# Nanobody design against a DUF3768 domain-containing protein

The site on this DUF3768 domain-containing protein mixes aromatic and aliphatic side chains with charged ones, many of them acidic. A binder has to cover the nonpolar surface without stranding polar groups that would otherwise bond to water. All structures and binding verdicts here come from computation, not experiment.

Target sequence: MNDAAKIAILNDRARQTFMDCRVVITQGIQSLGETATAEILSAVQSFDAFTADNDPYGEHDFGKIIYAGTDVFWKWDYYDLDFTMHSPDPTDTTVTARVLTIMLAEEY

Starting nanobody: QVQLVESGGALVQPGGSLRLSCAASGFTIRVIDMRWYRQAPGKEREWVAGMFPPIGRLSYEDSVKGRFTISRDDARNTVYLQMNSLKPEDTAVYYCNVKLHREYWGQGTQVTVSS

Numbering runs sequentially along each chain rather than following an antibody scheme. Each mutant is made from, and compared with, the incumbent, the best design so far.

1. F52N+S59V changes CDR2, where Phe52 lies against target Tyr79 and Thr84, and Ser59 hydrogen-bonds to that threonine's backbone. The mutant is predicted to associate less readily than the starting design. No reliable pose emerges, so losing the ring or the hydroxyl is only a possible cause.

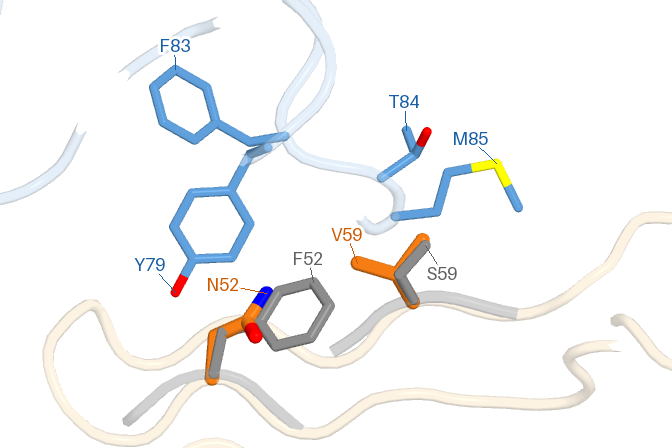
F52N+S59V laid onto the earlier pose, with old side chains gray, new ones orange, and target Tyr79, Phe83, Thr84 and Met85 blue. Throughout, dashed lines are the polar contacts of just the one model drawn; the text counts only contacts that most of the models share.

2. I55K+S59Q replaces the same serine and CDR2's Ile55, which sits among target Arg22, Tyr79, Phe83 and Val99. The binder's modelled hold is weaker. Its placement is uncertain, but lysine plausibly suits neither the nonpolar patch nor the arginine's positive charge.

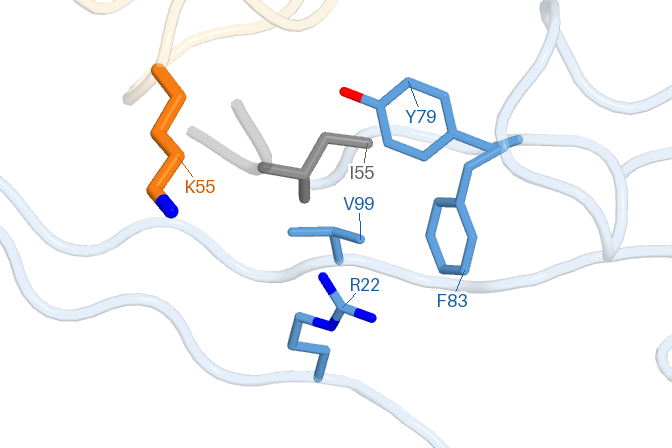
I55K laid onto the earlier pose, with target Arg22, Tyr79, Phe83 and Val99.

3. F52Y+P54A adds a hydroxyl to the ring facing target Tyr79 and Thr84, and replaces a CDR2 proline that grazes target Val24 and Thr101. The pair is predicted to improve binding and is carried forward. Tyr52 keeps the packing and bonds to the target's Thr84 backbone, while binder Ser59 gains a bond to the target's Phe83 backbone. Ala54 remains marginal. The new bonds may explain the gain, though removing proline could also relax the loop.

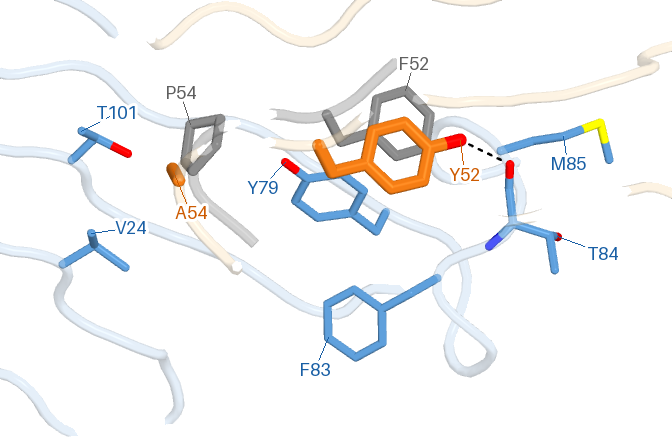
F52Y+P54A with target Val24, Tyr79, Thr84 and Thr101.

4. I55W+R57N alters Ile55, which contacts target Arg22, Phe83 and Val99, and CDR2's Arg57, which here only brushes target Asp82 and Phe83. The mutant is expected to associate far less readily than the incumbent. There is no dependable pose; tryptophan may be too bulky for the patch.

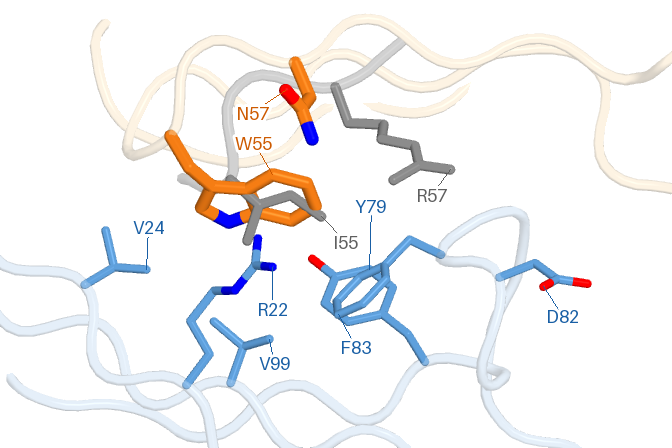
I55W+R57N with target Arg22, Asp82, Phe83 and Val99.

5. I32H+L100F changes CDR1's Ile32, against target Lys75 and Tyr108, and CDR3's Leu100, which scarcely reaches that tyrosine. The computed hold is stronger, and this becomes the incumbent. Both new rings rest on target Tyr108, while binder Val31 gains a backbone hydrogen bond to target Lys75 and contact with target Met103. Better enclosure of the tyrosine is a plausible reason, though neither change is isolated.

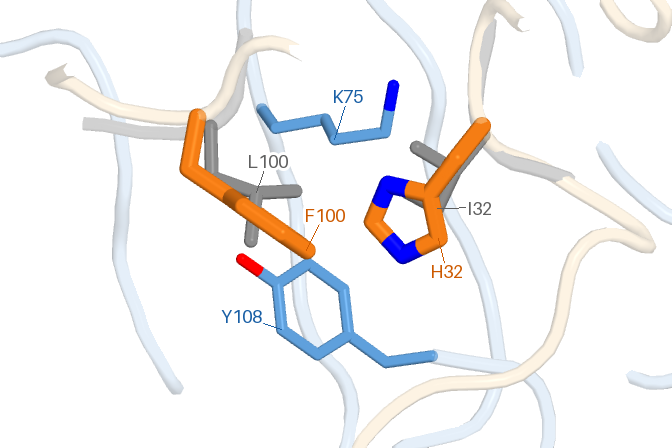
I32H+L100F with target Lys75 and Tyr108.

6. R35F+H101Y replaces CDR1's Arg35, which touches and hydrogen-bonds to target His86, and CDR3's His101, which skims target Asp61. The pair is predicted to impair binding. Phe35 still meets the target histidine, whose hydrogen bond passes to binder Asp33. Tyr101 finds no lasting partner, and framework Trp47 leaves target Thr84. These contacts do not show which change is responsible.

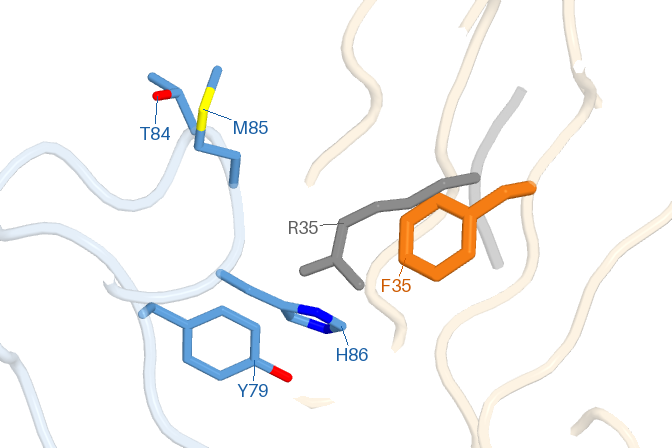
R35F with target Tyr79, Thr84, Met85 and His86.

7. T28F+Y52N changes CDR1's Thr28, bonded to the target's Glu107 backbone, and Tyr52, seated on target Tyr79 and Thr84. Predicted association is far poorer than the incumbent's. Phe28 lies along target Glu106, Glu107 and Tyr108. Asn52 bonds to target Tyr79 but loses the threonine, and binder Ile55 leaves target Val99. The CDR2 losses probably outweigh the added contact.

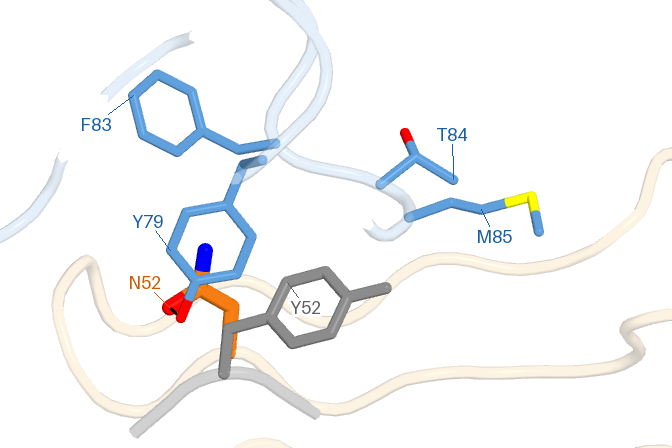
Y52N with target Tyr79, Phe83, Thr84 and Met85.

8. H32L+S59Y replaces His32, on target Tyr108, and Ser59, now lightly touching target Phe83 and Thr84. The modelled hold is much weaker. With no trustworthy pose, either a missing ring at 32 or crowding at 59 could be the cause.

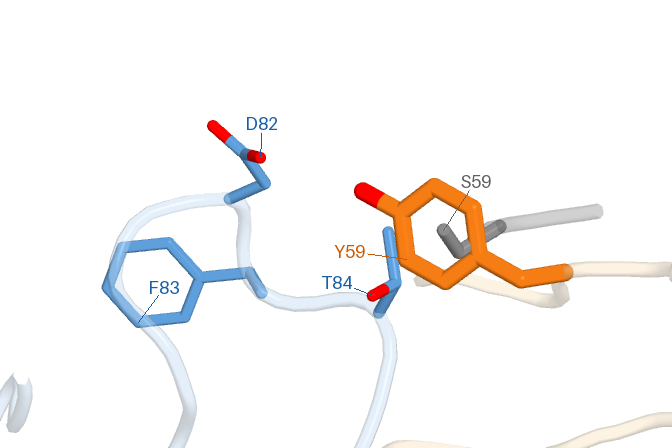
S59Y with target Asp82, Phe83 and Thr84.

9. I55Q+F100Y adds polarity where Ile55 meets target Arg22, Phe83 and Val99, and where Phe100 meets target Tyr108. The pair is computed to impair binding severely. Gln55 bonds to target Tyr79 and retains target Phe83, but loses the arginine and valine. Tyr100 keeps its partner, while binder Val31 loses its bond to target Lys75. An amide seems a poor substitute for nonpolar packing at 55.

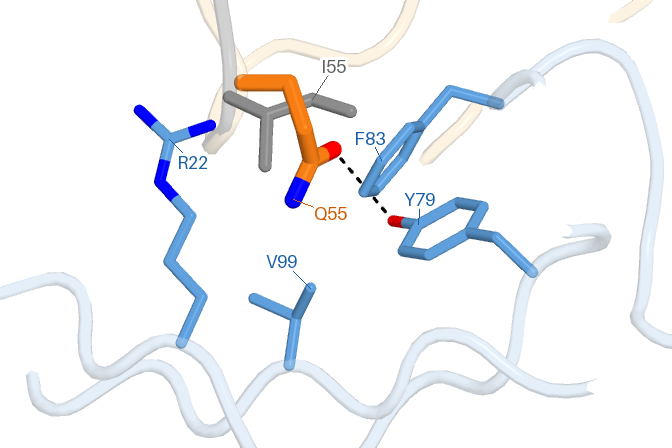
I55Q with target Arg22, Tyr79, Phe83 and Val99.

10. Y52F+R57T changes two residues bonded to the target backbone, Tyr52 at target Thr84 and Arg57 at target Asp82. The mutant is predicted to associate less readily than the incumbent. Phe52 preserves the ring contacts, but Thr57 hardly reaches target Phe83, and framework Trp47 leaves target Thr84. Both backbone bonds disappear, which likely contributes.

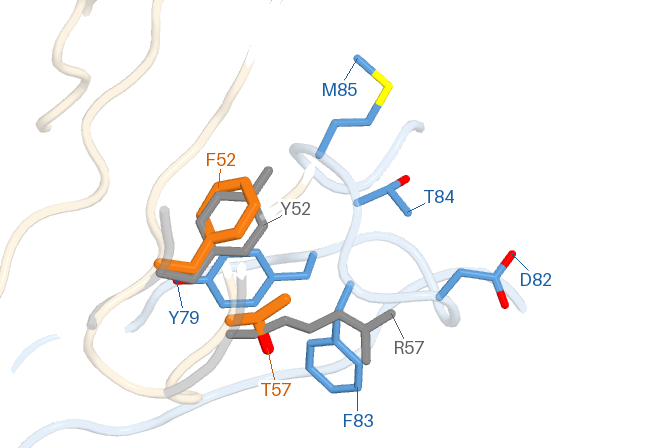
Y52F+R57T with target Tyr79, Asp82, Phe83 and Thr84.

11. V31I+R57G enlarges CDR1's Val31, which engages target Lys75, Met103 and Glu107, and removes the arginine contacting target Asp82 and Phe83. The predicted hold is weaker. Ile31 touches target Met103, Glu107 and Tyr108, but Gly57 has no stable contact. Binder Thr28 loses its bond to target Glu107, and binder Phe100 slips off target Tyr108. The missing arginine is a plausible cause.

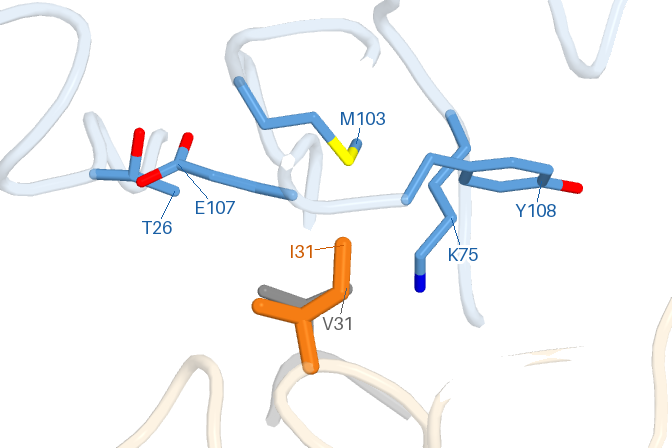
V31I with target Lys75, Met103, Glu107 and Tyr108.

12. V31I+R35Q makes the same change beside target Met103 and replaces the arginine bonded to target His86. The pair is predicted to improve binding greatly and joins the incumbent. Ile31 now meets target Lys75, Thr101, Met103 and Tyr108. Gln35 only grazes target His86, which binder Asp33 now touches and bonds to, and binder Ile55 gains target Tyr79. Fuller packing and room for the aspartate may both help. The contrast with mutant 11 shows that the change accompanying V31I matters.

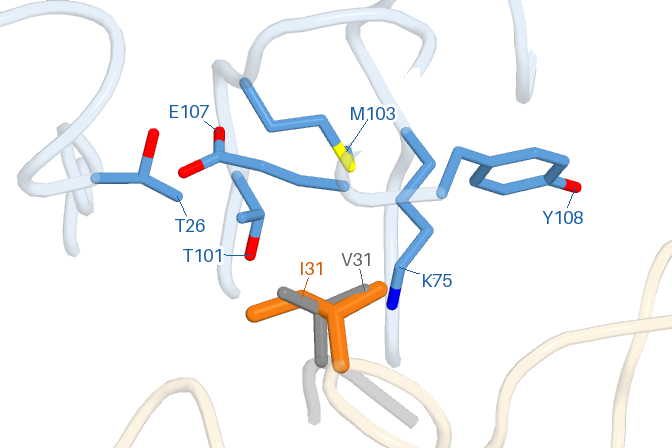
V31I with target Lys75, Thr101, Met103 and Tyr108.

13. Y52S+R57K changes Tyr52, on target Tyr79 and Thr84, and Arg57, now bonded to the target's Phe83 backbone. The mutant is expected to associate far less readily than the incumbent. Lys57 still touches target Phe83 and bonds to the neighbouring backbone, but Ser52 keeps only target Tyr79. Binder Asp33 and Ala54 lose target His86 and Thr101 respectively, suggesting that the ring supports the surrounding interface.

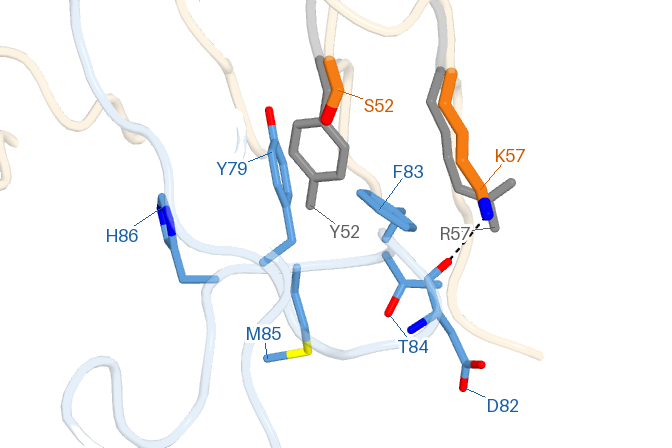
Y52S+R57K with target Tyr79, Asp82, Phe83, Thr84 and His86.

14. I31P+F100R replaces Ile31, among target Lys75, Thr101, Met103 and Tyr108, and Phe100, on that same tyrosine. The computed hold is far weaker. Both new residues touch the tyrosine, but Pro31 trades the other partners for target Glu107. Proline may distort CDR1, and arginine may be a poor stand-in for a ring.

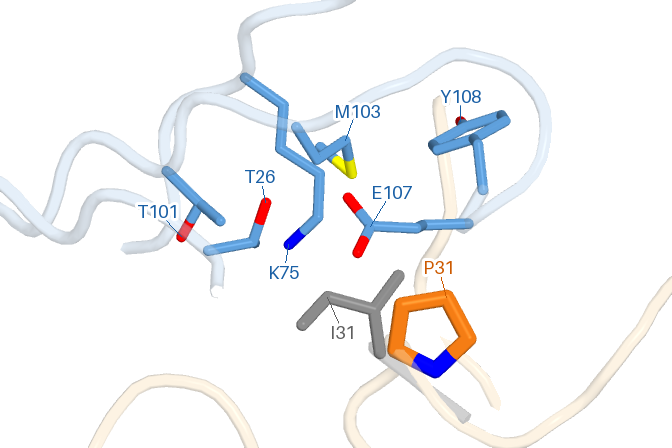
I31P with target Lys75, Thr101, Met103, Glu107 and Tyr108.

15. Y52G+R57Q replaces the ring on target Tyr79 and Thr84 and the arginine on target Phe83. The pair is predicted to impair binding sharply. No credible pose results, but the outcome agrees with the other mutants lacking a ring at 52.

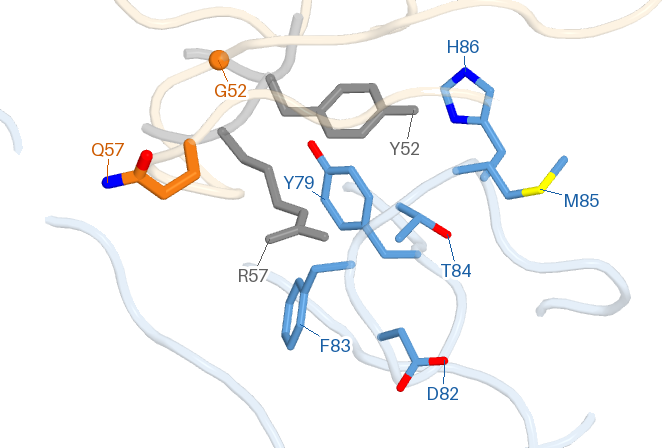
Y52G+R57Q with target Tyr79, Asp82, Phe83 and Thr84.

16. R30K+F100L changes CDR1's Arg30, bonded to the target's Glu106 backbone, and Phe100, on target Tyr108. Modelled association is far poorer than the incumbent's. Lys30 has no persistent contact, Leu100 only brushes the tyrosine, and binder Ile31 and His101 lose it too. Keeping charge and hydrophobicity is apparently not enough when shape changes.

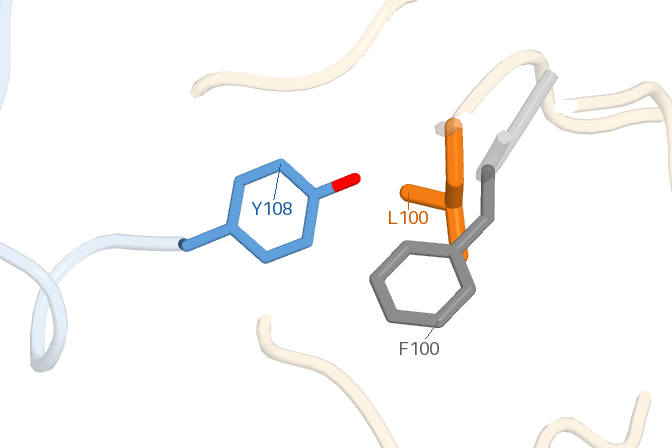
F100L with target Tyr108.

17. I55L+R102L alters Ile55, among target Arg22, Tyr79, Phe83 and Val99, and CDR3's Arg102, against target Tyr57. The predicted hold is essentially unchanged, so the incumbent stays. Both leucines keep the same partners, suggesting that these positions mainly supply packing and that the charge at 102 is dispensable.

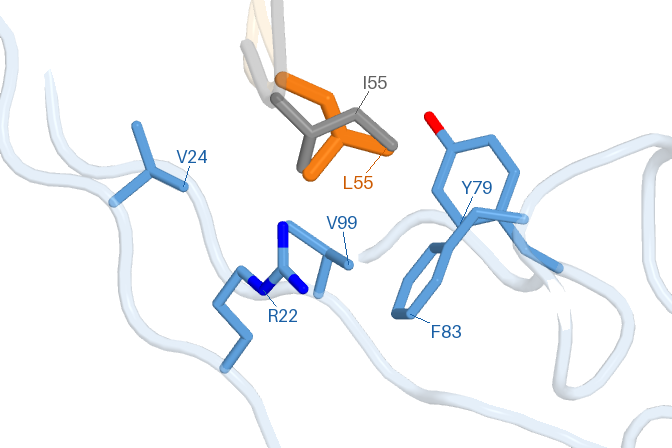
I55L with target Arg22, Tyr79, Phe83 and Val99.

18. D33E+K99R lengthens CDR1's Asp33, bonded to target Tyr79 and His86 near target Asp77, and CDR3's Lys99, which skims target Tyr78. The pair is computed to impair binding greatly. Arg99 settles against target Tyr78. Glu33 keeps target Tyr79 but cedes the histidine to binder Gln35 and presses on target Asp77, so repulsion between the acids is a likely cost.

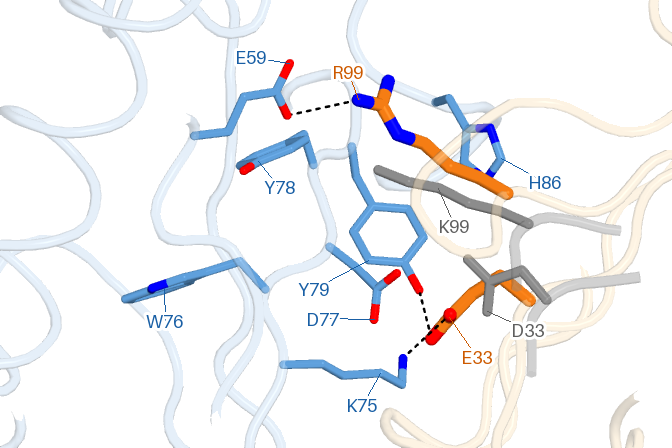
D33E+K99R with target Asp77, Tyr78, Tyr79 and His86.

The best design overall is mutant 12, carrying V31I+I32H+R35Q+F52Y+P54A+L100F. It is predicted to bind far better than the start, with a confidently modelled interface.

Final sequence: QVQLVESGGALVQPGGSLRLSCAASGFTIRIHDMQWYRQAPGKEREWVAGMYPAIGRLSYEDSVKGRFTISRDDARNTVYLQMNSLKPEDTAVYYCNVKFHREYWGQGTQVTVSS

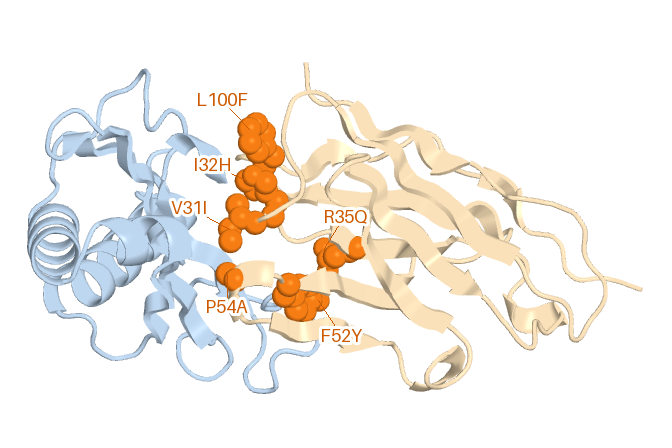
The whole final complex, with the target pale blue, the binder pale orange and side chains that differ from the start as orange spheres.

The predictions favor a binder that covers two areas of this target, although paired changes make each positional preference an inference. Around target Tyr79, Phe83 and Thr84, they favor an aromatic at binder position 52, preferably tyrosine, a medium aliphatic such as isoleucine or leucine at 55, and Arg57 and Ser59 for bonds to the target backbone. Around target Met103 and Tyr108, they favor isoleucine at binder position 31, histidine at 32 and phenylalanine at 100, supported by Thr28, Arg30 and His101. Near target His86, a short acid at binder position 33 with glutamine at 35 fares best.

The predictions argue against losing the ring at 52, placing polar or very bulky residues at 55, replacing Arg57, putting proline at 31, exchanging Phe100, or extending the acid at 33 toward target Asp77.